The nanobody covers a surface made of a short helix, an adjoining loop and neighboring strands, where a largely nonpolar patch is bordered by charged side chains. This surface belongs to a putative ATP-dependent zinc protease domain-containing protein from the DPANN group.

Target sequence: MGEYKTLNGKILIGLTEKVNIEHDNGKKNVIAKIDTGATKSSIDTNLAAELRLGPVIKSKLVKSAHGSKLRPIIEATIELAGKNIKSEFTLADRDHMKYRILIGQNILRNGFLIDPGK

Starting nanobody: QVQLVESGGGLVQPGGSLRLSCAASGFTFSDYIMIWVRQAPGKGPEWIAYIVDDEPIIRDDSTKGRFTISRDNAKNTLYLQMTSLKPEDTALYYCARVSTDDSGKTYRGPGTQVTVSS

Predicted complex (target, then binder):
């Protein structure tokens, strides 16, 4: 259990959480944004390169008003609230963002409840 | 049919340079993320670099600063420029096309051998 509470078998987490990202030389601790509005999780492209995450296993074409852009997809293992989760992450430019990792619905559906006051 | 054919490998002295090419056919080259991978005898495959549109992403290891990935979409060709070559760079080098759907079908070339030896 550690420092996390549970409710009906689900782990209670906040709007941000410390996560550990597994990589070749161990684990990297970072603070991630918990985003129930995002269907997919993402990692900053430069952070993924720093940690040597990869390889890119597939890509997804994302269209916008300014054209199309391919987003690479990698597989990575994170530890969130004591739970190890192997999942897909899109790579996006988040270097200018407050949080370089975003945890979306694809991970949150695995037994988490979100408390904005935590 | 999708084809990738590498060239430009060979025997080179330590400190030397080589430029590898990967000629692509059978698909719209500019629509795909492309990767260079190497495999040394008795070791697993090791990705080196990939390119999203014209943005290179290079693994943060001993090849960074020595290897440069690029592409020429008009010629349907992917390149790997290698400088300051070391005996540890001896491997089979091949290119691969990243899947854009959930089929997971990966296409790679047969590779080109790079041998760095006195």
């Amino acid at each position: 259990m550690g420092e996390y509470k549970t409710l009906n078998g689900k782990i209670l987490i906040g709007l941000t959480e410390k996560v550990n990202i597994e990589h070749d030389n161990g684990k990297k601790n970072v603070i991630a944004k918990i985003d129930t509005g995002a269907t997919k999780s993402s990692i900053d492209t430069n952070l993924a390169a720093e940690l040597r995450l990869g390889p890119v296993i597939k890509s997804k074409l994302v269209k916008s008003a300014h054209g199309s852009k391919l987003r690479p997809i990698i597989e990575a293992t994170i530890e969130l609230a004591g739970k190890n989760i192997k999942s897909e992450f899109t790579l996006a430019d988040r270097d200018h963002m407050k949080y370089r990792i975003l945890i979306g619905q694809n991970i949150l559906r695995n037994g988490f409840l979100i408390d904005p006051g935590k | 049919q999708v084809q990738l054919v590498e060239s430009g490998g060979g025997l080179v002295q330590p400190g030397g340079s080589l430029r590898l090419s990967c000629a692509a056919s059978g698909f719209t080259f500019s629509d795909y993320i492309m990767i260079w991978v190497r495999q040394a005898p008795g070791k697993g495959p090791e990705w080196i670099a990939y390119i999203v549109d014209d943005e290179p992403i290079i693994r943060d290891d001993s090849t960074k600063g020595r290897f440069t990935i690029s592409r020429d979409n008009a010629k349907n060709t992917l390149y790997l420029q290698m400088t300051s070559l070391k005996p540890e760079d001896t491997a089979l080098y091949y290119c691969a096309r990243v899947s854009t759907d959930d089929s997971g079908k990966t296409y790679r070339g047969p590779g080109t051998q790079v041998t760095v030896s006195s």

All structures here are computed, and each effect comes from comparing modelled interfaces, not from measurement. Numbering is sequential along each chain, with no antibody scheme, and mutations are always in the binder.

At the start, binder I33 in CDR1 and Y50 and V52 in CDR2 gather around target P72, while framework W47 lies against target R52, G54 and P55. In CDR3, S99 pairs its backbone with that of target S59, and D102 forms a salt bridge with target K58.

What does I58S+T106Y do to the starting design?

Prediction: The pair is predicted to be tolerated, with no clear gain, and is not kept. Binder T106 has no steady partner, whereas Y106 hydrogen-bonds to the backbone of target V56 and rests on target I57. Binder position 58 stays peripheral, grazing target R52 instead of A49. New contacts need not make a better design.

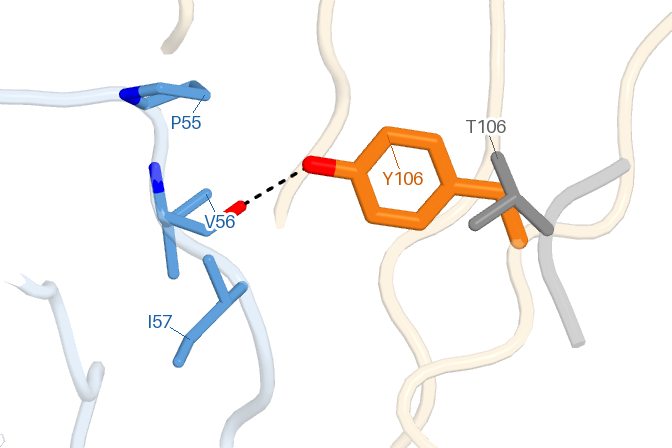
T106Y beside target P55, V56 and I57, with the old side chain gray, the new one orange and target residues blue. Here and below, any dashes link polar atoms that lie close in one sampled model; the text goes by what most predictions agree on, which may be fewer bonds.

How does E55I+D102E compare with the start?

Prediction: Predicted binding is much stronger, and this becomes the best design so far. Binder I55 packs against target T45, where E55 had no lasting contact. Nearby, binder V52 also reaches T45, binder I57 meets target A49, and Y50 hydrogen-bonds to the backbone of target L53. Binder position 102 loses its salt bridge to target K58, and binder R59 its packing on target R52. A nonpolar residue at 55 plausibly helps CDR2 settle against the helix, although the two mutations are not tested separately.

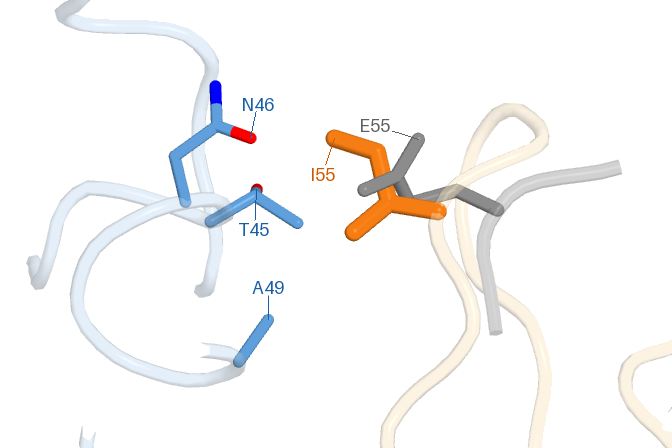
E55I near target T45, N46 and A49, with the old binder laid onto the new pose.

With E55I+D102E carried forward, what follows from I58M+D101N?

Prediction: The variant is expected to be a much weaker binder and is dropped. Beforehand, the backbone of binder I58 hydrogen-bonds to target R52, and D101 has no steady contact. The variant cannot be placed reliably on the target, and those sparse contacts do not explain why.

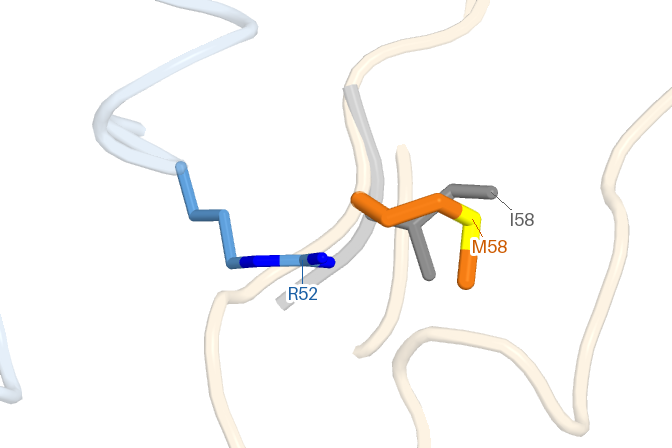
I58M beside target R52, with the variant laid onto the earlier pose.

What is the effect of Y50I+I57Y?

Prediction: These mutations are predicted to be highly damaging. In the best design so far, binder Y50 lies against target G54, P55, V56 and L91 while bonding to the L53 backbone, and binder I57 sits on target A48, A49 and R52. No dependable binding pose remains. Isoleucine cannot supply the tyrosine's hydrogen bond, and a ring at 57 may crowd the helix; either could be responsible.

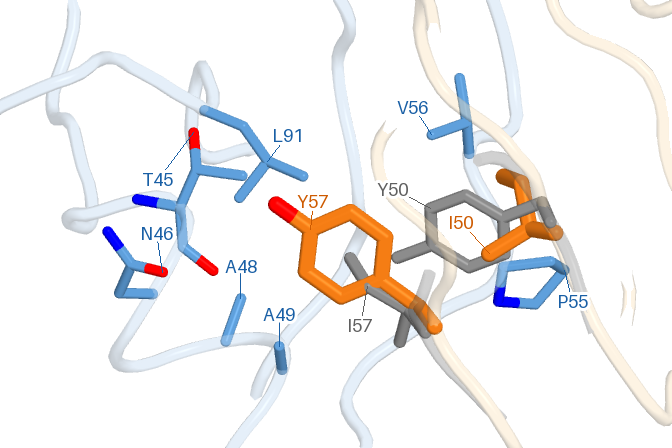
Y50I+I57Y overlaid on the earlier pose, near target A48, A49, P55, V56 and L91.

Does I58S+G104S alter the outlook?

Prediction: Predicted binding is about the same, so neither mutation is kept. Binder S58 retains the backbone hydrogen bond to target R52 and adds one from its side chain, while position 104 still finds no partner. Elsewhere, binder Y32 meets target L70 and S99 gains a hydrogen bond to target S59, but W47 leaves target R52 and binder R59 loses its salt bridge to target D24. Gains and losses may cancel.

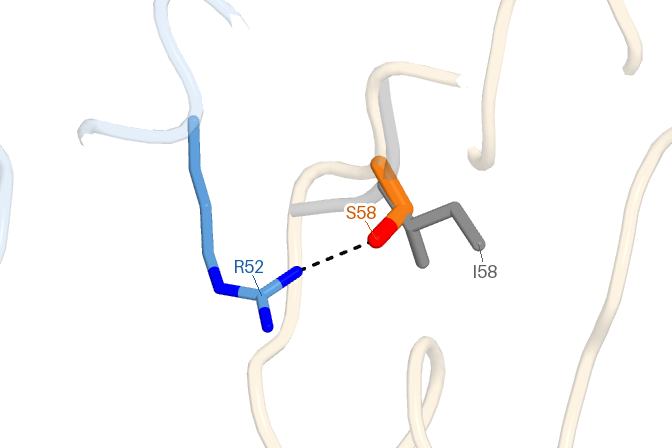
I58S next to target R52.

How does Y50R+I58V fare?

Prediction: Predicted binding is far weaker, with no trustworthy pose. Arginine puts a flexible, charged side chain where the ring of binder Y50 covers target P55, V56 and L91, probably a poor match for that nonpolar surface. Valine could in principle keep the backbone bond from binder position 58 to target R52, but its share of the loss is unknown.

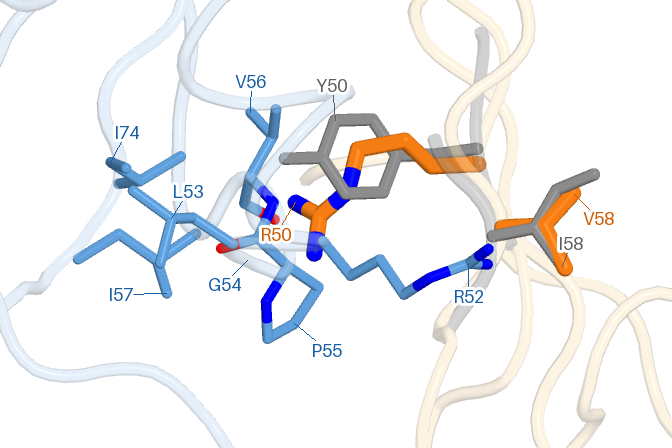
Y50R+I58V placed on the earlier pose, beside target R52, L53, G54, P55 and V56.

What happens with I33A+I57M?

Prediction: This is expected to be a much weaker binder, although it still docks in the model. Binder A33 keeps target V56 and P72 but lacks the isoleucine's reach to L70. Binder M57 holds target A49 and trades A48 and R52 for T45 and L91. Binder Y32, Y50 and D60 gain packing, while W47 loses target R52 and L53 and the salt bridge to target D24 breaks. The branched isoleucines may fill this surface better, though neither mutation can be singled out.

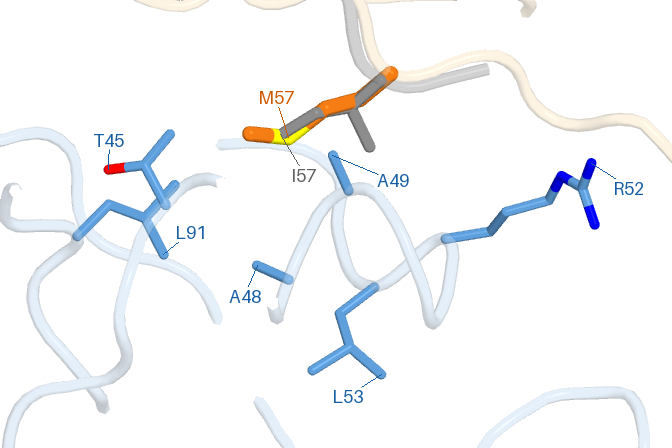
I57M among target T45, A48, A49, R52 and L91.

Where does V52A+D101P leave the design?

Prediction: The combination is predicted to be severely damaging, and the model finds no convincing placement. Binder V52 spans target T45 and P72, a gap alanine may be too short to bridge. Binder D101 has no steady contact to lose, but proline could restrict the shape of CDR3.

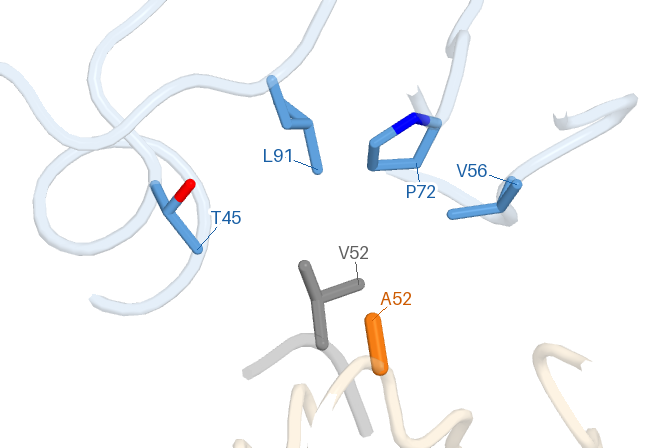
V52A superimposed on the earlier pose, with target T45, V56, P72 and L91.

What comes of V52F+I55E?

Prediction: Predicted binding is much weaker, and the pose becomes uncertain. Phenylalanine may be too bulky for the space binder V52 occupies between target T45 and P72. Restoring glutamate at 55 also replaces a nonpolar contact on target T45 with a charged group that had no steady partner at the start.

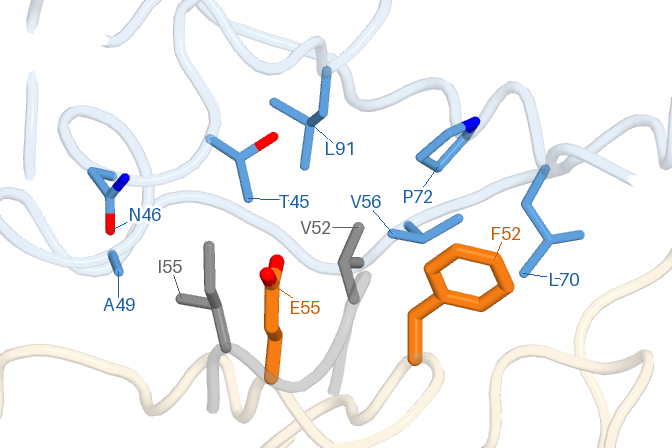
V52F+I55E laid onto the earlier pose, near target T45, N46, A49 and P72.

How does the interface respond to Y50I+V52I?

Prediction: The variant is expected to be a far weaker binder, with no reliable pose. Both new side chains are nonpolar, so that property alone appears insufficient. Binder I50 lacks the ring that covers the target loop and the hydroxyl that bonds to target L53, while the larger I52 might disturb the fit against target T45 and P72.

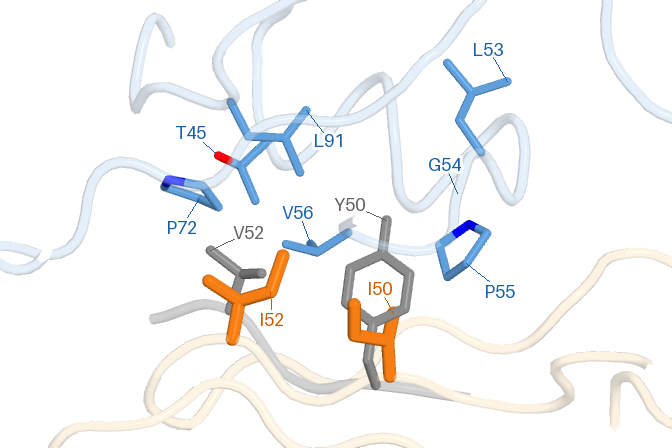
Y50I+V52I on the earlier pose, with target T45, L53, V56, P72 and L91.

What does I57E+D101T bring?

Prediction: The pair is predicted to be very damaging and yields no credible pose. Glutamate replaces the packing of binder I57 on target A48, A49 and R52. Despite the nearby arginine, pressing a charge against alanines is probably costly. Binder D101 has no steady target contact, though an effect of threonine on its loop cannot be excluded.

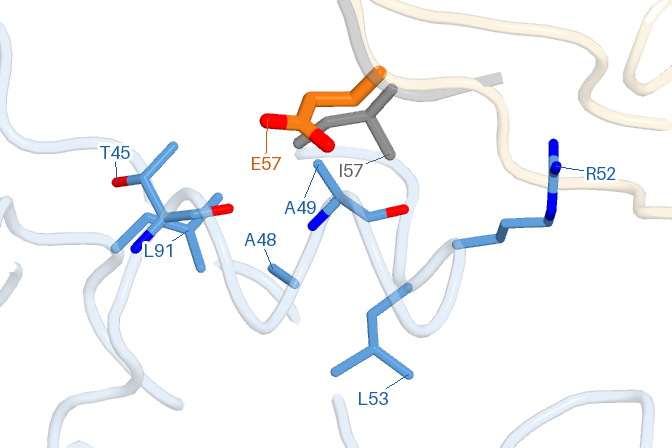
I57E overlaid on the earlier pose, beside target T45, A48, A49 and R52.

How does I58Y+D101E compare with the best design so far?

Prediction: Predicted binding is essentially unchanged, and the variant is set aside. Unlike D101, binder E101 forms a salt bridge with target K40, packs against target K58, K60 and I73, and pairs backbones with target S59. Binder Y32 and S99 gain contacts too. These may be offset on the other side, where Y58 only brushes target R52 instead of bonding to it, W47 leaves R52, and the salt bridge to target D24 is lost.

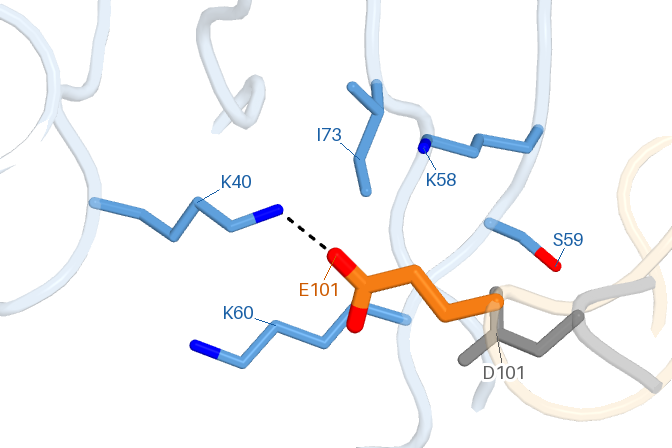
D101E with target K40, K58, S59, K60 and I73.

What does I58S+T106Y do on top of E55I+D102E?

Prediction: The pair is predicted to be advantageous here, and the variant becomes the best design so far. Binder Y106 hydrogen-bonds to the backbone of target V56, where threonine had no steady contact, while S58 gives up the backbone bond to target R52. Binder Y32 gains target L70, S99 adds a hydrogen bond to target S59, and E102 forms a salt bridge with target K58. Binder W47 loses target R52, and R59 loses target D24. The same pair was neutral in the starting design, which suggests that its value depends on the surrounding residues.

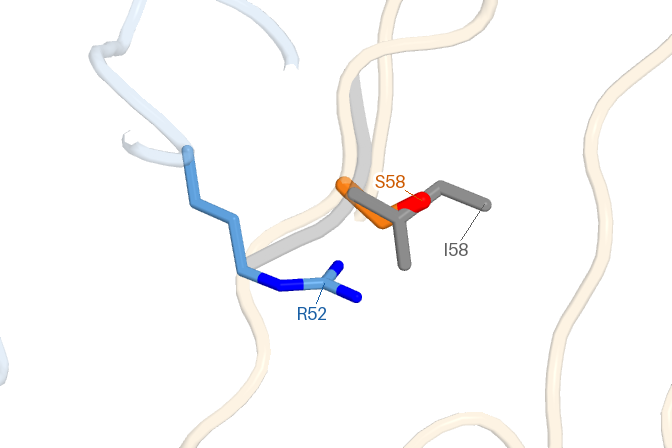
I58S alongside target R52.

With I58S+T106Y also carried forward, what is the effect of D31F+P56L?

Prediction: These mutations are predicted to be tolerated without benefit and are not adopted. Binder D31 only skims target L70, whereas F31 packs against both L61 and L70. Binder position 56 grazes target A49 with either residue, and I33 swaps target V56 for R71. Extra nonpolar contact at this edge seems to add little.

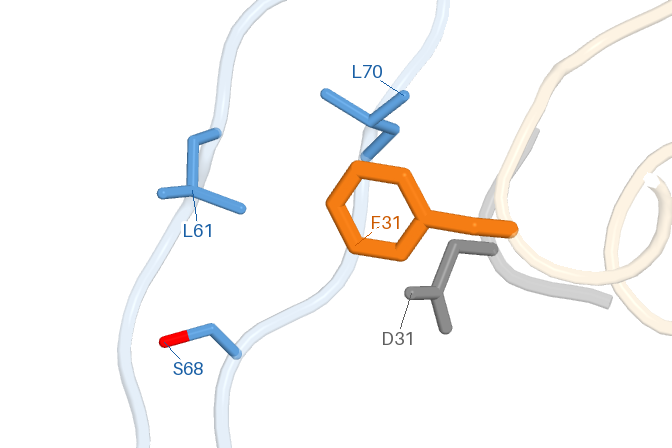
D31F near target L61, S68 and L70.

How does Y32L+I55F turn out?

Prediction: Predicted binding is much weaker, and no clear pose emerges. Binder Y32 rests on target L70 and I55 on target T45. Leucine may not reproduce the flat ring's contact, and phenylalanine may be too large beside the helix, but their effects cannot be separated.

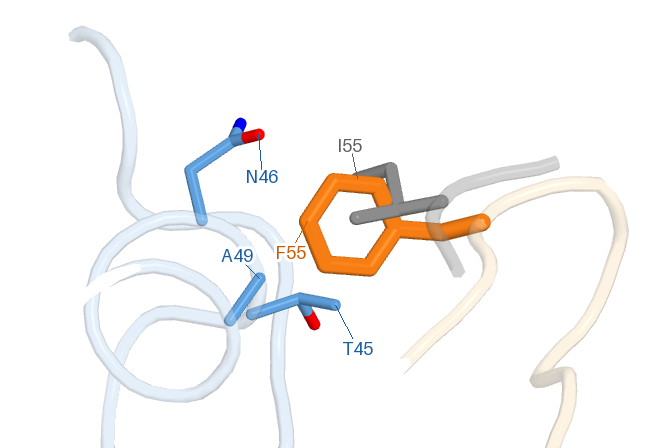
I55F placed on the earlier pose, with target T45, N46 and A49.

What results from Y32H+Y50R?

Prediction: This variant is expected to be a far weaker binder and cannot be docked with confidence. Histidine offers target L70 a smaller, more polar ring. Arginine again replaces binder Y50, which bonds to the backbone of target L53 and covers V56 and L91. Every variant lacking Y50 fares badly, which points to that tyrosine, although each carries a second mutation.

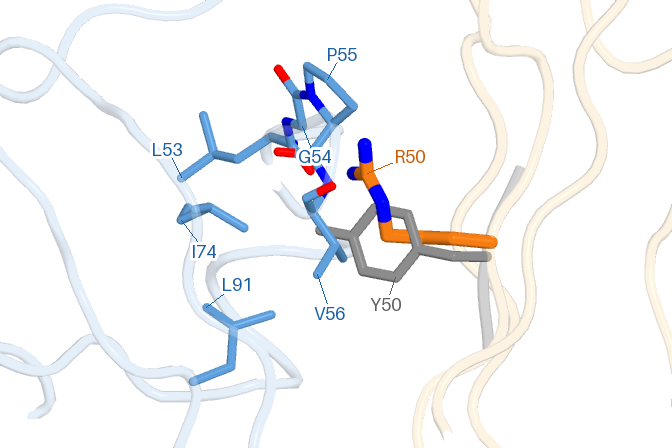
Y50R laid onto the earlier pose, among target L53, G54, P55, V56, I74 and L91.

The best design overall carries E55I+I58S+D102E+T106Y. Its modelled interface is confident, and its predicted binding is much stronger than that of the starting nanobody.

Final sequence: QVQLVESGGGLVQPGGSLRLSCAASGFTFSDYIMIWVRQAPGKGPEWIAYIVDDIPISRDDSTKGRFTISRDNAKNTLYLQMTSLKPEDTALYYCARVSTDESGKYYRGPGTQVTVSS

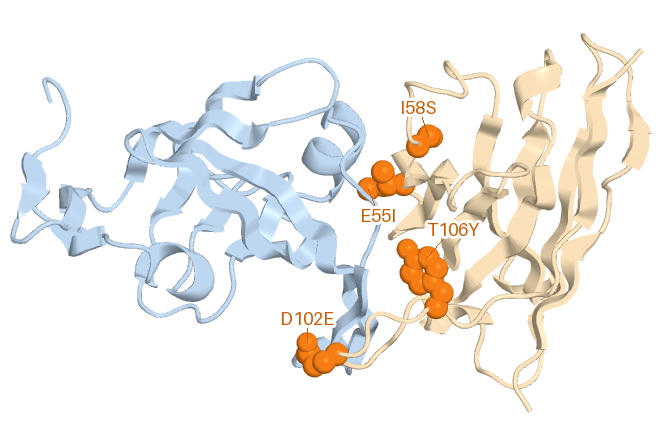
The whole final complex, with the target pale blue, the binder pale orange and side chains that differ from the start as orange spheres.

Against this target, the predictions favor a closely fitted, mostly nonpolar center. Binder Y50 supplies a ring for target V56 and L91 and a hydroxyl for the L53 backbone. Branched side chains at binder V52, I55 and I57 suit the helix around target T45, A48 and A49. Binder I33 covers target V56 and P72, W47 lies along the loop, and Y32 meets target L70.

Around that center, the favored design has hydrogen bonds from binder S99 to target S59 and from Y106 to the backbone of target V56. Acidic residues face the basic rim, with binder D53 at target K69 and R71, and E102 at target K58.

Because mutations come in pairs, individual cautions are inferences. The predictions disfavor replacing binder Y50 or Y32, shrinking I33, resizing V52, putting a charge or ring at 55 or 57, and methionine at 57. Binder positions 31, 56 and 104 accept the substitutions tried, whereas 58 and 101 give mixed results, so a residue with little contact is not automatically safe to change.